Client: My target is a NUDIX hydrolase from Oscillatoriales: MNIPNSIVRIFIMLPNGQIVAQLRDNIPGIASQGMLSTFGGGVDIGESPQQAAVRELEEETSLKSDCKVEFITTFLYIKNNNPEFIQKNHLFLAKVSNFEKIEIQEGVGFVVLRKDVDFEKVNAGEGTQMAWKLLQEYLKSNNLCM

My starting design is an 88-residue minibinder: MTEEEAMEELRRLFRGPRKIDIEEFLRRFAALIRYFRRTDGKSDLFNVISSLYIILRRGDPDDIEYIRLRARFRGKGGRFPLRVRFRR

Folding the sequences together gives this model.
Amino acid sequence: MNIPNSIVRIFIMLPNGQIVAQLRDNIPGIASQGMLSTFGGGVDIGESPQQAAVRELEEETSLKSDCKVEFITTFLYIKNNNPEFIQKNHLFLAKVSNFEKIEIQEGVGFVVLRKDVDFEKVNAGEGTQMAWKLLQEYLKSNNLCM
Amino acid sequence: MTEEEAMEELRRLFRGPRKIDIEEFLRRFAALIRYFRRTDGKSDLFNVISSLYIILRRGDPDDIEYIRLRARFRGKGGRFPLRVRFRR
Repeated sequence: MNIPNSIVRIFIMLPNGQIVAQLRDNIPGIASQGMLSTFGGGVDIGESPQQAAVRELEEETSLKSDCKVEFITTFLYIKNNNPEFIQKNHLFLAKVSNFEKIEIQEGVGFVVLRKDVDFEKVNAGEGTQMAWKLLQEYLKSNNLCM
Repeated sequence: MTEEEAMEELRRLFRGPRKIDIEEFLRRFAALIRYFRRTDGKSDLFNVISSLYIILRRGDPDDIEYIRLRARFRGKGGRFPLRVRFRR
């Protein structure tokens, strides 16, 4: 069991509620191969989840300090096919004024999705689907329409 | 179709900021996928475009409003900043 296996996940949202998702490489052996995913990555030693979210967003998209990153929740992802895989996920929302400022530094690109997209019906991994449901719950609880 | 013609078609298909009809995009994209699978099927470029093709085939392309891709061709250090936006 690897409970301290911590990552951050970041959904990027545009002013009209559209979601920006990362397109993963279709290379054997990587997580979520050839799938839509959140941005994000591991939390480094000496780093808070908030610091990791800002760092990962900048590293993957070149977005910088003028991008506010809001903490949503923390959840445990347990892989259905390997229950010994347990990963702590810190979920964040980054509101970005213009997707033209996004410069993909890792992965194969990004797609802009309708605000009412169903991540269970697109090619997205289990962790991304869980994160999406939690984001939707958060937005409804804070009186924010999708 | 030559490699030069295929690359030019790929660039035309992904040229922004103009919008393109989804059905036209899918038809032209499928032809390119067949070409590159046959001629360059292990390349970074094919990996990139095949990943997108899978997503468009399995999902609802109407959910996708904009696509930007980054790909390398034949090991060059440069990228192809490809963009497409679908007409609704």

How does it sit?

Consultant: All structures and binding outcomes here are computed predictions, with nothing measured experimentally. The binder's first strand and flanking loops pair with the target's backbone from V108 to R114. Binder Y66 rests against target F99, F110 and V112, while the binder's third helix covers target L23, L36 and V108. Each mutant is made from the best design so far, the reference, and compared with it.

Client: Binder V48, in that helix, touches target V108, and binder I67, in the strand, touches target V111. What do V48Y and I67L do to the interaction?

Consultant: They are predicted to loosen it greatly, leaving no reliable placement. Tyrosine may be too bulky here, or leucine may suit the strand less well.

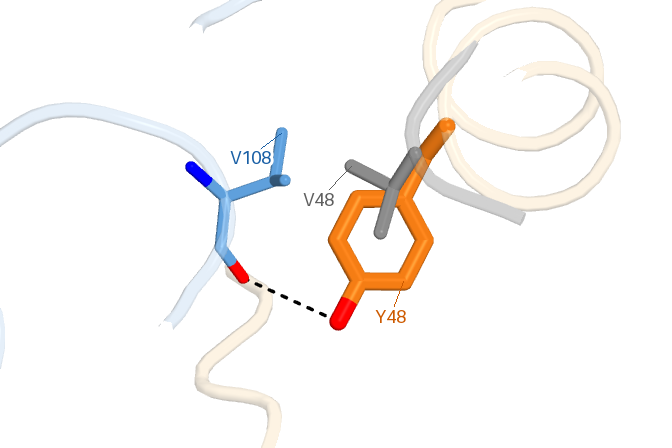
V48Y beside target V108, with the old side chain gray, the new one orange and target residues blue. Each close-up shows one of several predicted models, with close polar atoms joined by dashes; the discussion ignores those that don't recur across predictions.

Client: Binder R68 and R83 form salt bridges with target E100, and R68 also contacts target I102 and F110. What's the verdict on R68E with R83L?

Consultant: Very unfavourable for predicted binding, with no dependable complex. Removing both positive charges and placing a negative one near target E100 probably turns attraction into repulsion.

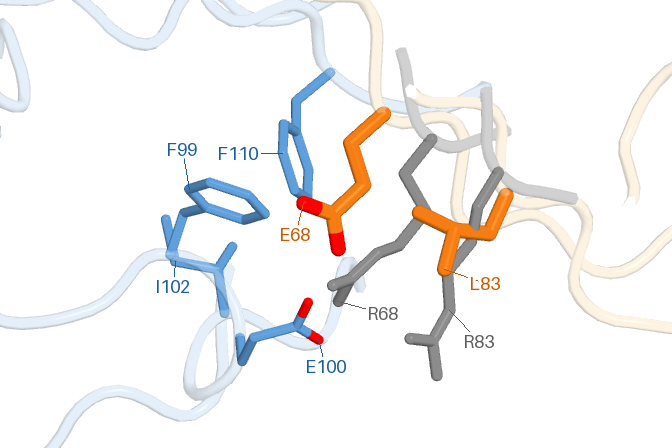
R68E and R83L laid onto the reference pose, with target F99, E100, I102 and F110.

Client: Binder S51 grazes the target around L23 and N26. Binder E65 hydrogen-bonds to target Q18 and V112 and leans on R114. How would you classify S51A with E65D?

Consultant: Affinity-enhancing in the prediction, so this becomes the reference. Binder A51 nestles against target L23 and N26, while D65 keeps the hydrogen bonds but leaves target R114. A small nonpolar residue may suit the spot beside the target's leucine, though either mutation could be responsible.

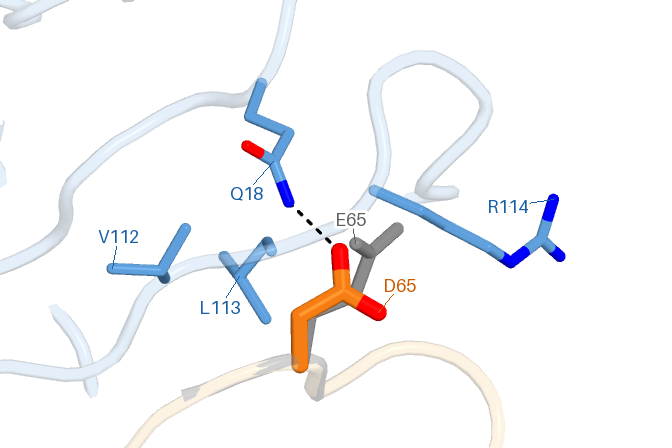
E65D with target Q18, V112, L113 and R114.

Client: Binder Y66 lies on target F99, F110 and V112, and binder R68 contacts target I102 and F110. Briefly, what follows from Y66L with R68E?

Consultant: A steep predicted decline. No convincing arrangement emerges. Losing the aromatic ring and reversing a nearby charge could each undermine the strand's grip.

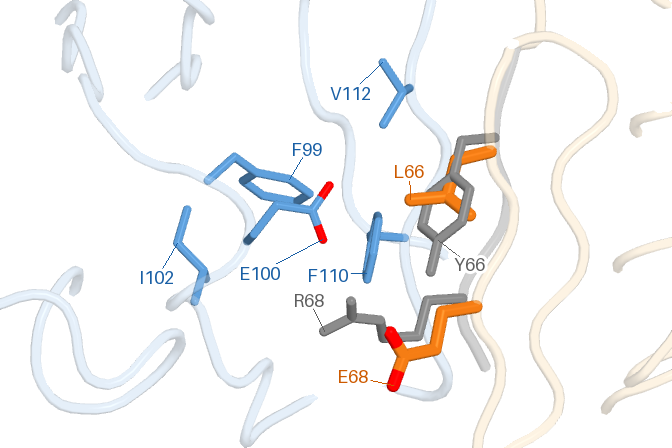
R68E and Y66L with target F99, E100, I102, F110 and V112.

Client: Binder R58 touches target N123. Does R58W damage binding when paired with Y66V, which replaces the ring on target F99, F110 and V112?

Consultant: It does; predicted binding suffers badly, and the binder's position becomes uncertain. Valine may cover too little of that hydrophobic patch, but the bulky tryptophan could also contribute.

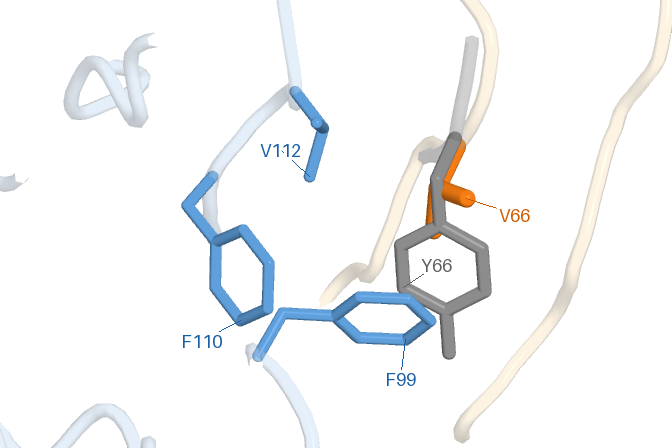
Y66V with target F99, F110 and V112.

Client: Binder A51 sits against target L23 and N26, and binder G59 skims target K121. Do A51H and G59D make a weaker binder?

Consultant: Yes, much weaker, as modelled. H51 hydrogen-bonds to the backbone of target R24 and meets G34 and V108. However, binder S50 loses its bond to target N26, and binder I55 loses target M35 and N123. The larger histidine may disturb how the helix sits, although G59D may share the blame.

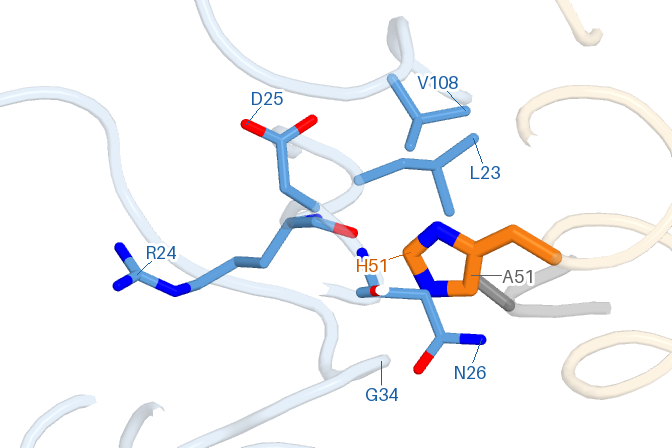
A51H with target L23, R24, N26, G34 and V108.

Client: Binder D60 brushes target K121, and binder Y66 covers the target's F99 patch. What do D60E and Y66F do?

Consultant: They loosen the predicted interaction greatly. F66 keeps the same partners, E60 remains peripheral, and binder R83 even regains its salt bridge to target E100. The contacts don't explain this loss.

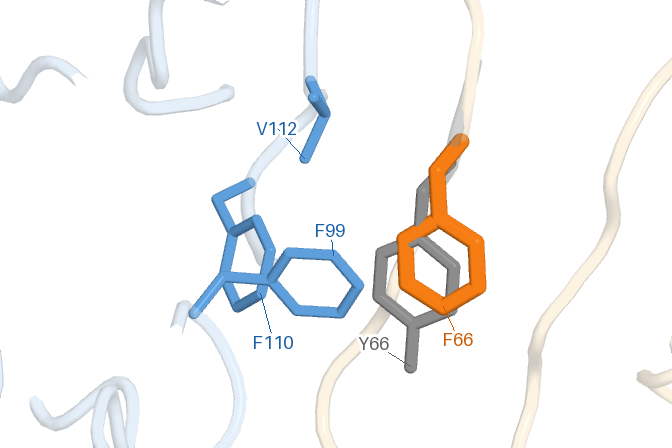
Y66F with target F99, F110 and V112.

Client: Binder I54 lightly meets target N26, G34 and N123. Binder R70 lies along target I104 and Q105, bonding to their backbone. Your verdict on I54K with R70L?

Consultant: Unfavourable, with weaker predicted binding. K54 makes little contact. L70 still touches target I104 and keeps its backbone pairing with V108, but its side chain cannot donate hydrogen bonds, which plausibly contributes.

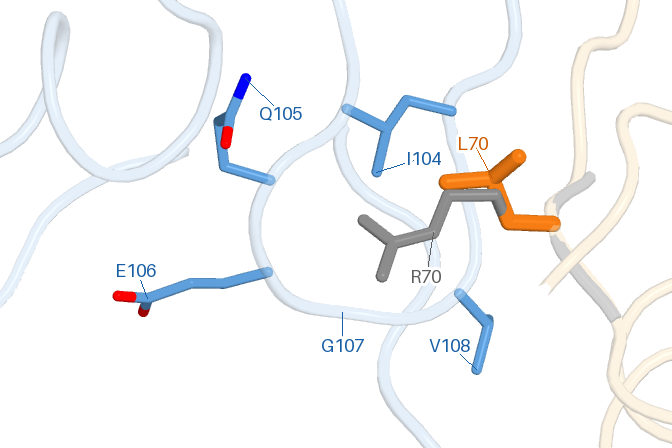
R70L with target I104 through V108.

Client: Binder L69 just reaches target L23, V108 and G109, while binder Y66 occupies the F99 patch. How do Y66L and L69Q classify?

Consultant: Strongly affinity-reducing by prediction, without a trustworthy docking position. The ring is lost again, and polar glutamine may sit poorly in largely nonpolar surroundings.

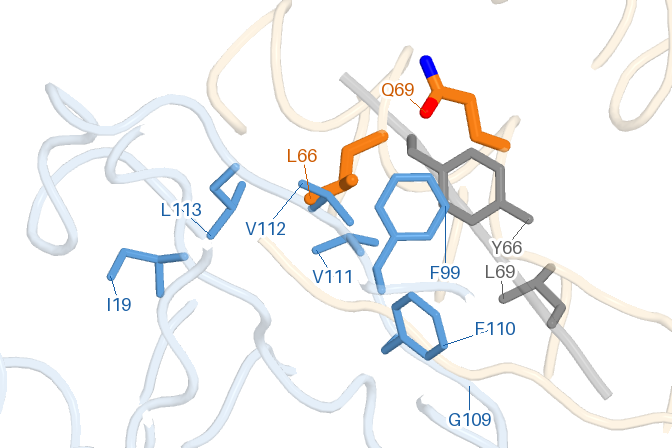
Y66L and L69Q laid onto the reference pose, with target I19, F99 and G109 through L113.

Client: With binder R58 on target N123 and binder Y66 on its patch, sum up R58T plus Y66F.

Consultant: A decline in computed binding. T58 hardly reaches target N123, while F66 retains the ring's contacts. Both mutants carrying Y66F fare worse, suggesting that the hydroxyl matters, but neither isolates it.

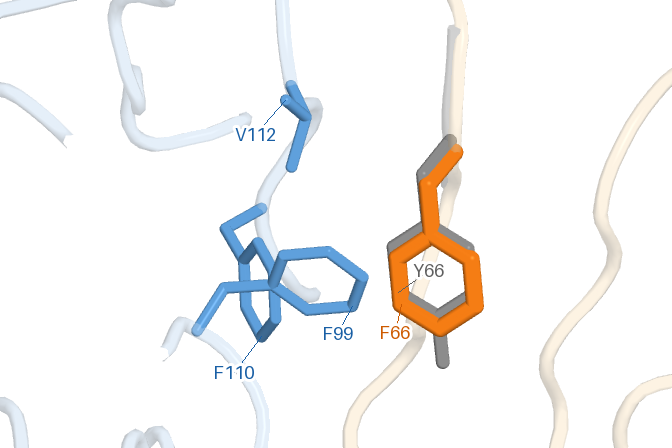
Y66F against target F99, F110 and V112.

Client: Binder R68 hydrogen-bonds to the target's backbone at I102, and binder R70 does so at I104 and Q105. Do R68M and R70N damage binding?

Consultant: They do; modelled binding suffers. M68 lies against target I104 and F110 but loses the I102 bond, and N70 bonds to target I104 but no longer Q105. The strand pairing survives, so the cost may lie in losing the arginines' charge and long hydrogen-bonding reach.

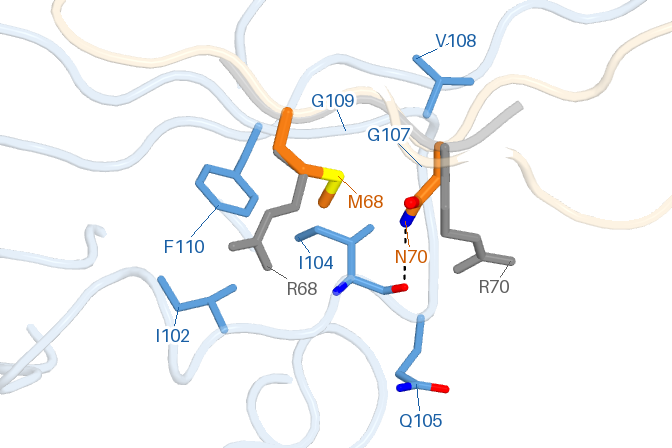
R68M and R70N with target I102, I104, Q105, V108 and F110.

Client: In the binder's loop, G59 skims target K121, while D63 forms a salt bridge with target R114 and touches V117. Would G59S with D63L bind more weakly?

Consultant: Stronger, in fact, according to the prediction, and both carry forward. S59 touches target V122 and hydrogen-bonds to the backbone of N123. L63 gives up the salt bridge, keeps the backbone bond to target R114, and contacts V117, K121 and V122. The added nonpolar contact and hydrogen bond seem together to outweigh the lost charge pair.

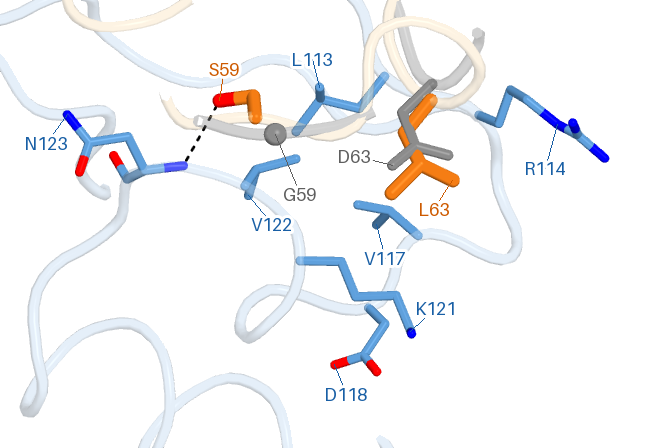
D63L and G59S with target R114, V117, K121, V122 and N123.

Client: Binder V48 touches target V108, and binder Y66 covers the F99 patch. What do V48P and Y66E do?

Consultant: They sharply loosen the computed interaction, and no credible pose remains. Proline tends to disrupt helices, and glutamate brings charge to a hydrophobic surface, so either could be at fault.

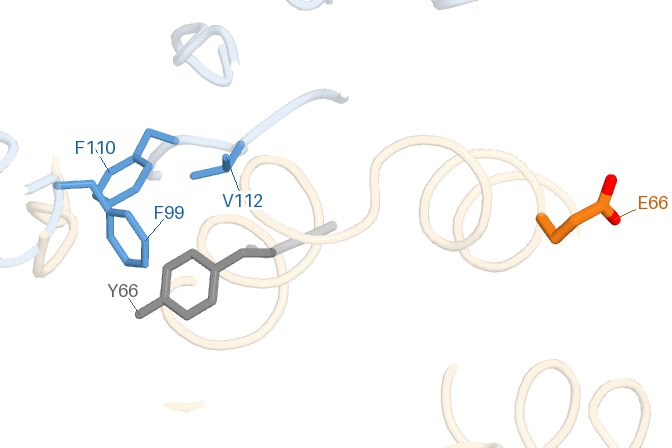
Y66E laid onto the reference pose, with target F99, F110 and V112.

Client: In the helix, binder I55 contacts target L23, G34, M35 and L36. Binder F80, in the third strand, has no consistent target partner. What's the verdict on I55L with F80V?

Consultant: Favourable: predicted binding improves, making this the reference. L55 keeps target L23 and L36 and trades G34 and M35 for N123, while binder I54 picks up target G34. Leucine may seat the helix better, though F80V could act indirectly through the binder's fold.

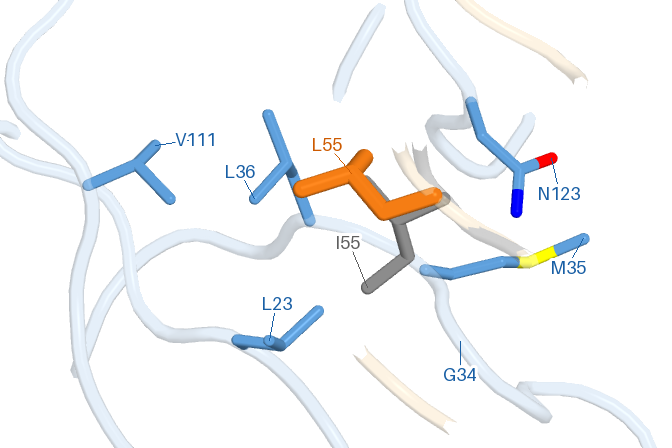
I55L with target L23, G34, M35, L36 and N123.

Client: Binder S59 contacts target V122 and bonds to N123, while binder D62 grazes target R114. How would you class S59V with D62Y?

Consultant: Heavily affinity-reducing, as predicted, with no clear bound arrangement. Valine lacks serine's hydroxyl and is branched close to the backbone, which may strain this loop. The added tyrosine might also interfere.

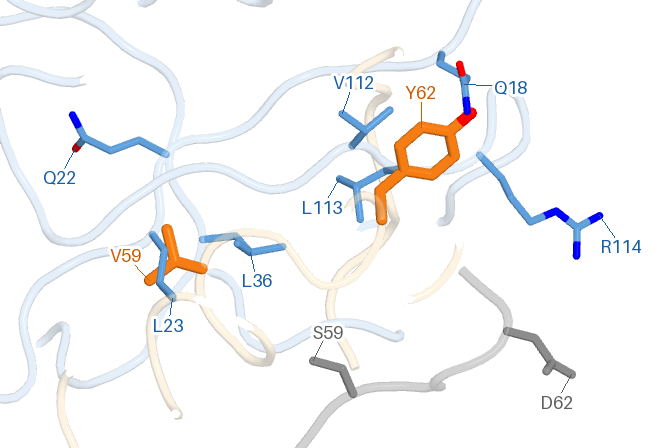
S59V and D62Y laid onto the reference pose, with target Q18, L23, L36 and R114.

Client: Binder N47 hydrogen-bonds to the backbone of target N26, and binder I54 touches target G34. What is the predicted consequence of N47E with I54H?

Consultant: Negligible, so the reference stays. E47 bonds to target N26 through its own backbone, H54 rests on target Q33, and binder R58 gains a bond to that glutamine's backbone. These helix positions appear able to exchange contacts at little cost.

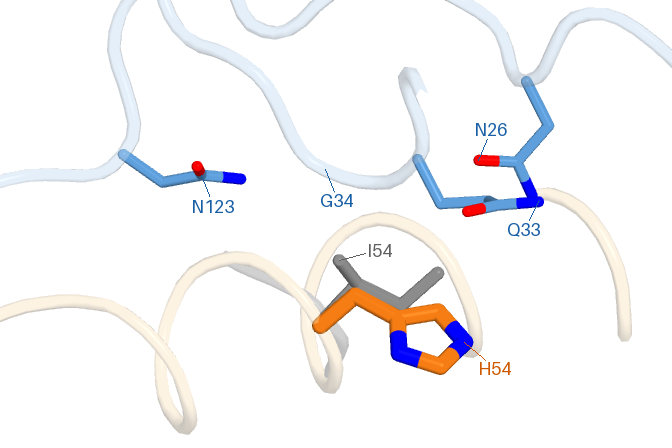
I54H with target N26, Q33, G34 and N123.

Client: Binder A51 touches target N26, and binder S59 holds target V122 and N123. Do A51S and S59E harm binding?

Consultant: They do; expected binding suffers severely. The binder shifts, putting S51 on target M35 and leaving E59 scarcely touching target K121. Binder L55 loses target L23 and L36, and a new salt bridge from binder D60 to target R114 apparently cannot compensate. Which mutation drives the shift is unclear.

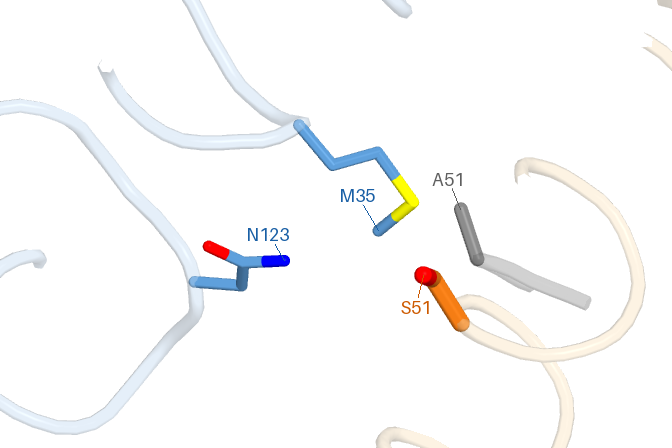
A51S with target M35 and N123, the old binder laid onto the new pose.

Client: Binder I54 rests on target G34, and binder Y66 on target F99, F110 and V112. Is I54H with Y66V a weaker binder?

Consultant: Yes, far weaker in the prediction. H54 makes only glancing contact, V66 misses target F110, and binder R68 loses its bond to target I102. Since I54H is tolerated alongside N47E, the missing ring is the likelier cause.

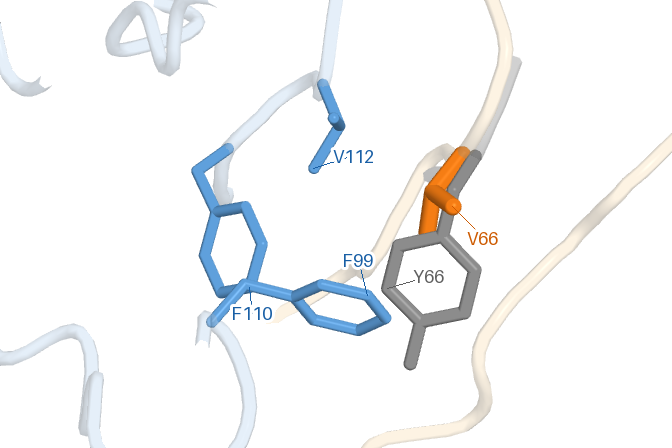
Y66V beside target F99, F110 and V112.

Client: Binder D65 bonds to target Q18 and V112, and binder R68 engages target E100, I102 and F110. What do D65V and R68K do?

Consultant: Nothing notable; the predicted interaction holds, and the reference stays. V65 loses target Q18 but lies against V112 and R114. K68 keeps target F110 while losing E100 and I102. Both retain their backbone pairing, so the lost side-chain bonds may be dispensable, or offset by valine's packing and preference for strands.

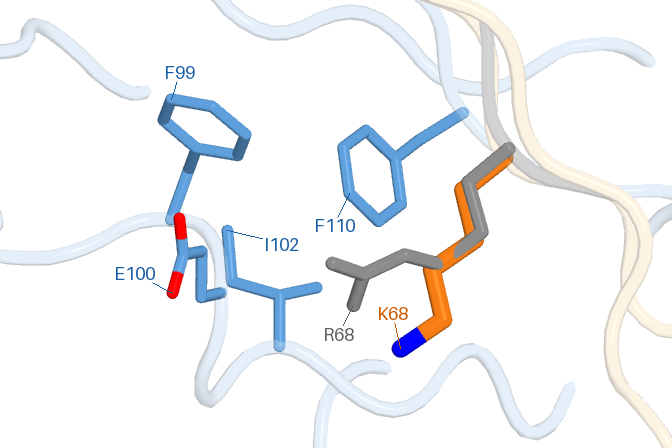
R68K with target F99, E100, I102 and F110.

Client: Which design is best overall?

Consultant: The one carrying S51A, I55L, G59S, D63L, E65D and F80V. It is predicted to bind far better than the start, with a confidently modelled interface: MTEEEAMEELRRLFRGPRKIDIEEFLRRFAALIRYFRRTDGKSDLFNVISALYILLRRSDPDLIDYIRLRARFRGKGGRVPLRVRFRR

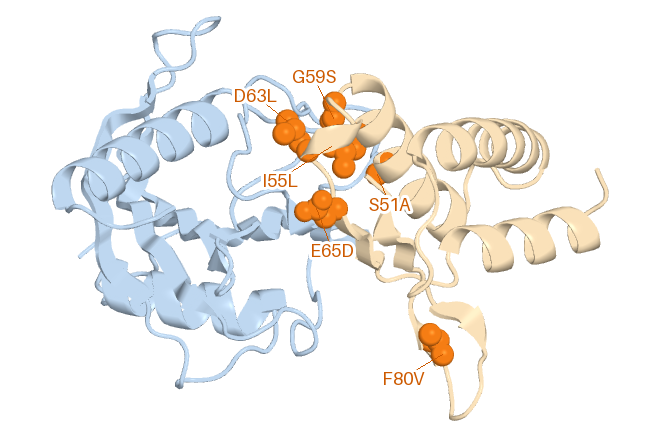
The final complex, with the target pale blue, the binder pale orange and side chains that differ from the start as orange spheres.

Client: What does this target want from a binder?

Consultant: The predictions favour a strand and flanking loops paired with target V108 through R114, with tyrosine at binder position 66 covering target F99, F110 and V112. Every mutant replacing that tyrosine fares worse, though all mutations come in pairs, so individual preferences are inferences. Binder position 68 seems to prefer a positive residue and 70 an arginine reaching the target's backbone, while 65 is more permissive.

On the binder's helix, they favour alanine at 51 and leucine at 55, against target L23 and L36, with valine retained at 48 and some freedom at 47 and 54. In the following loop, they favour serine at 59 for hydrogen bonding and leucine at 63 for nonpolar packing. They argue against bulk at binder 48 or 51, proline at 48, acidic residues or valine at 59, negative charge at 68, and above all giving up Y66.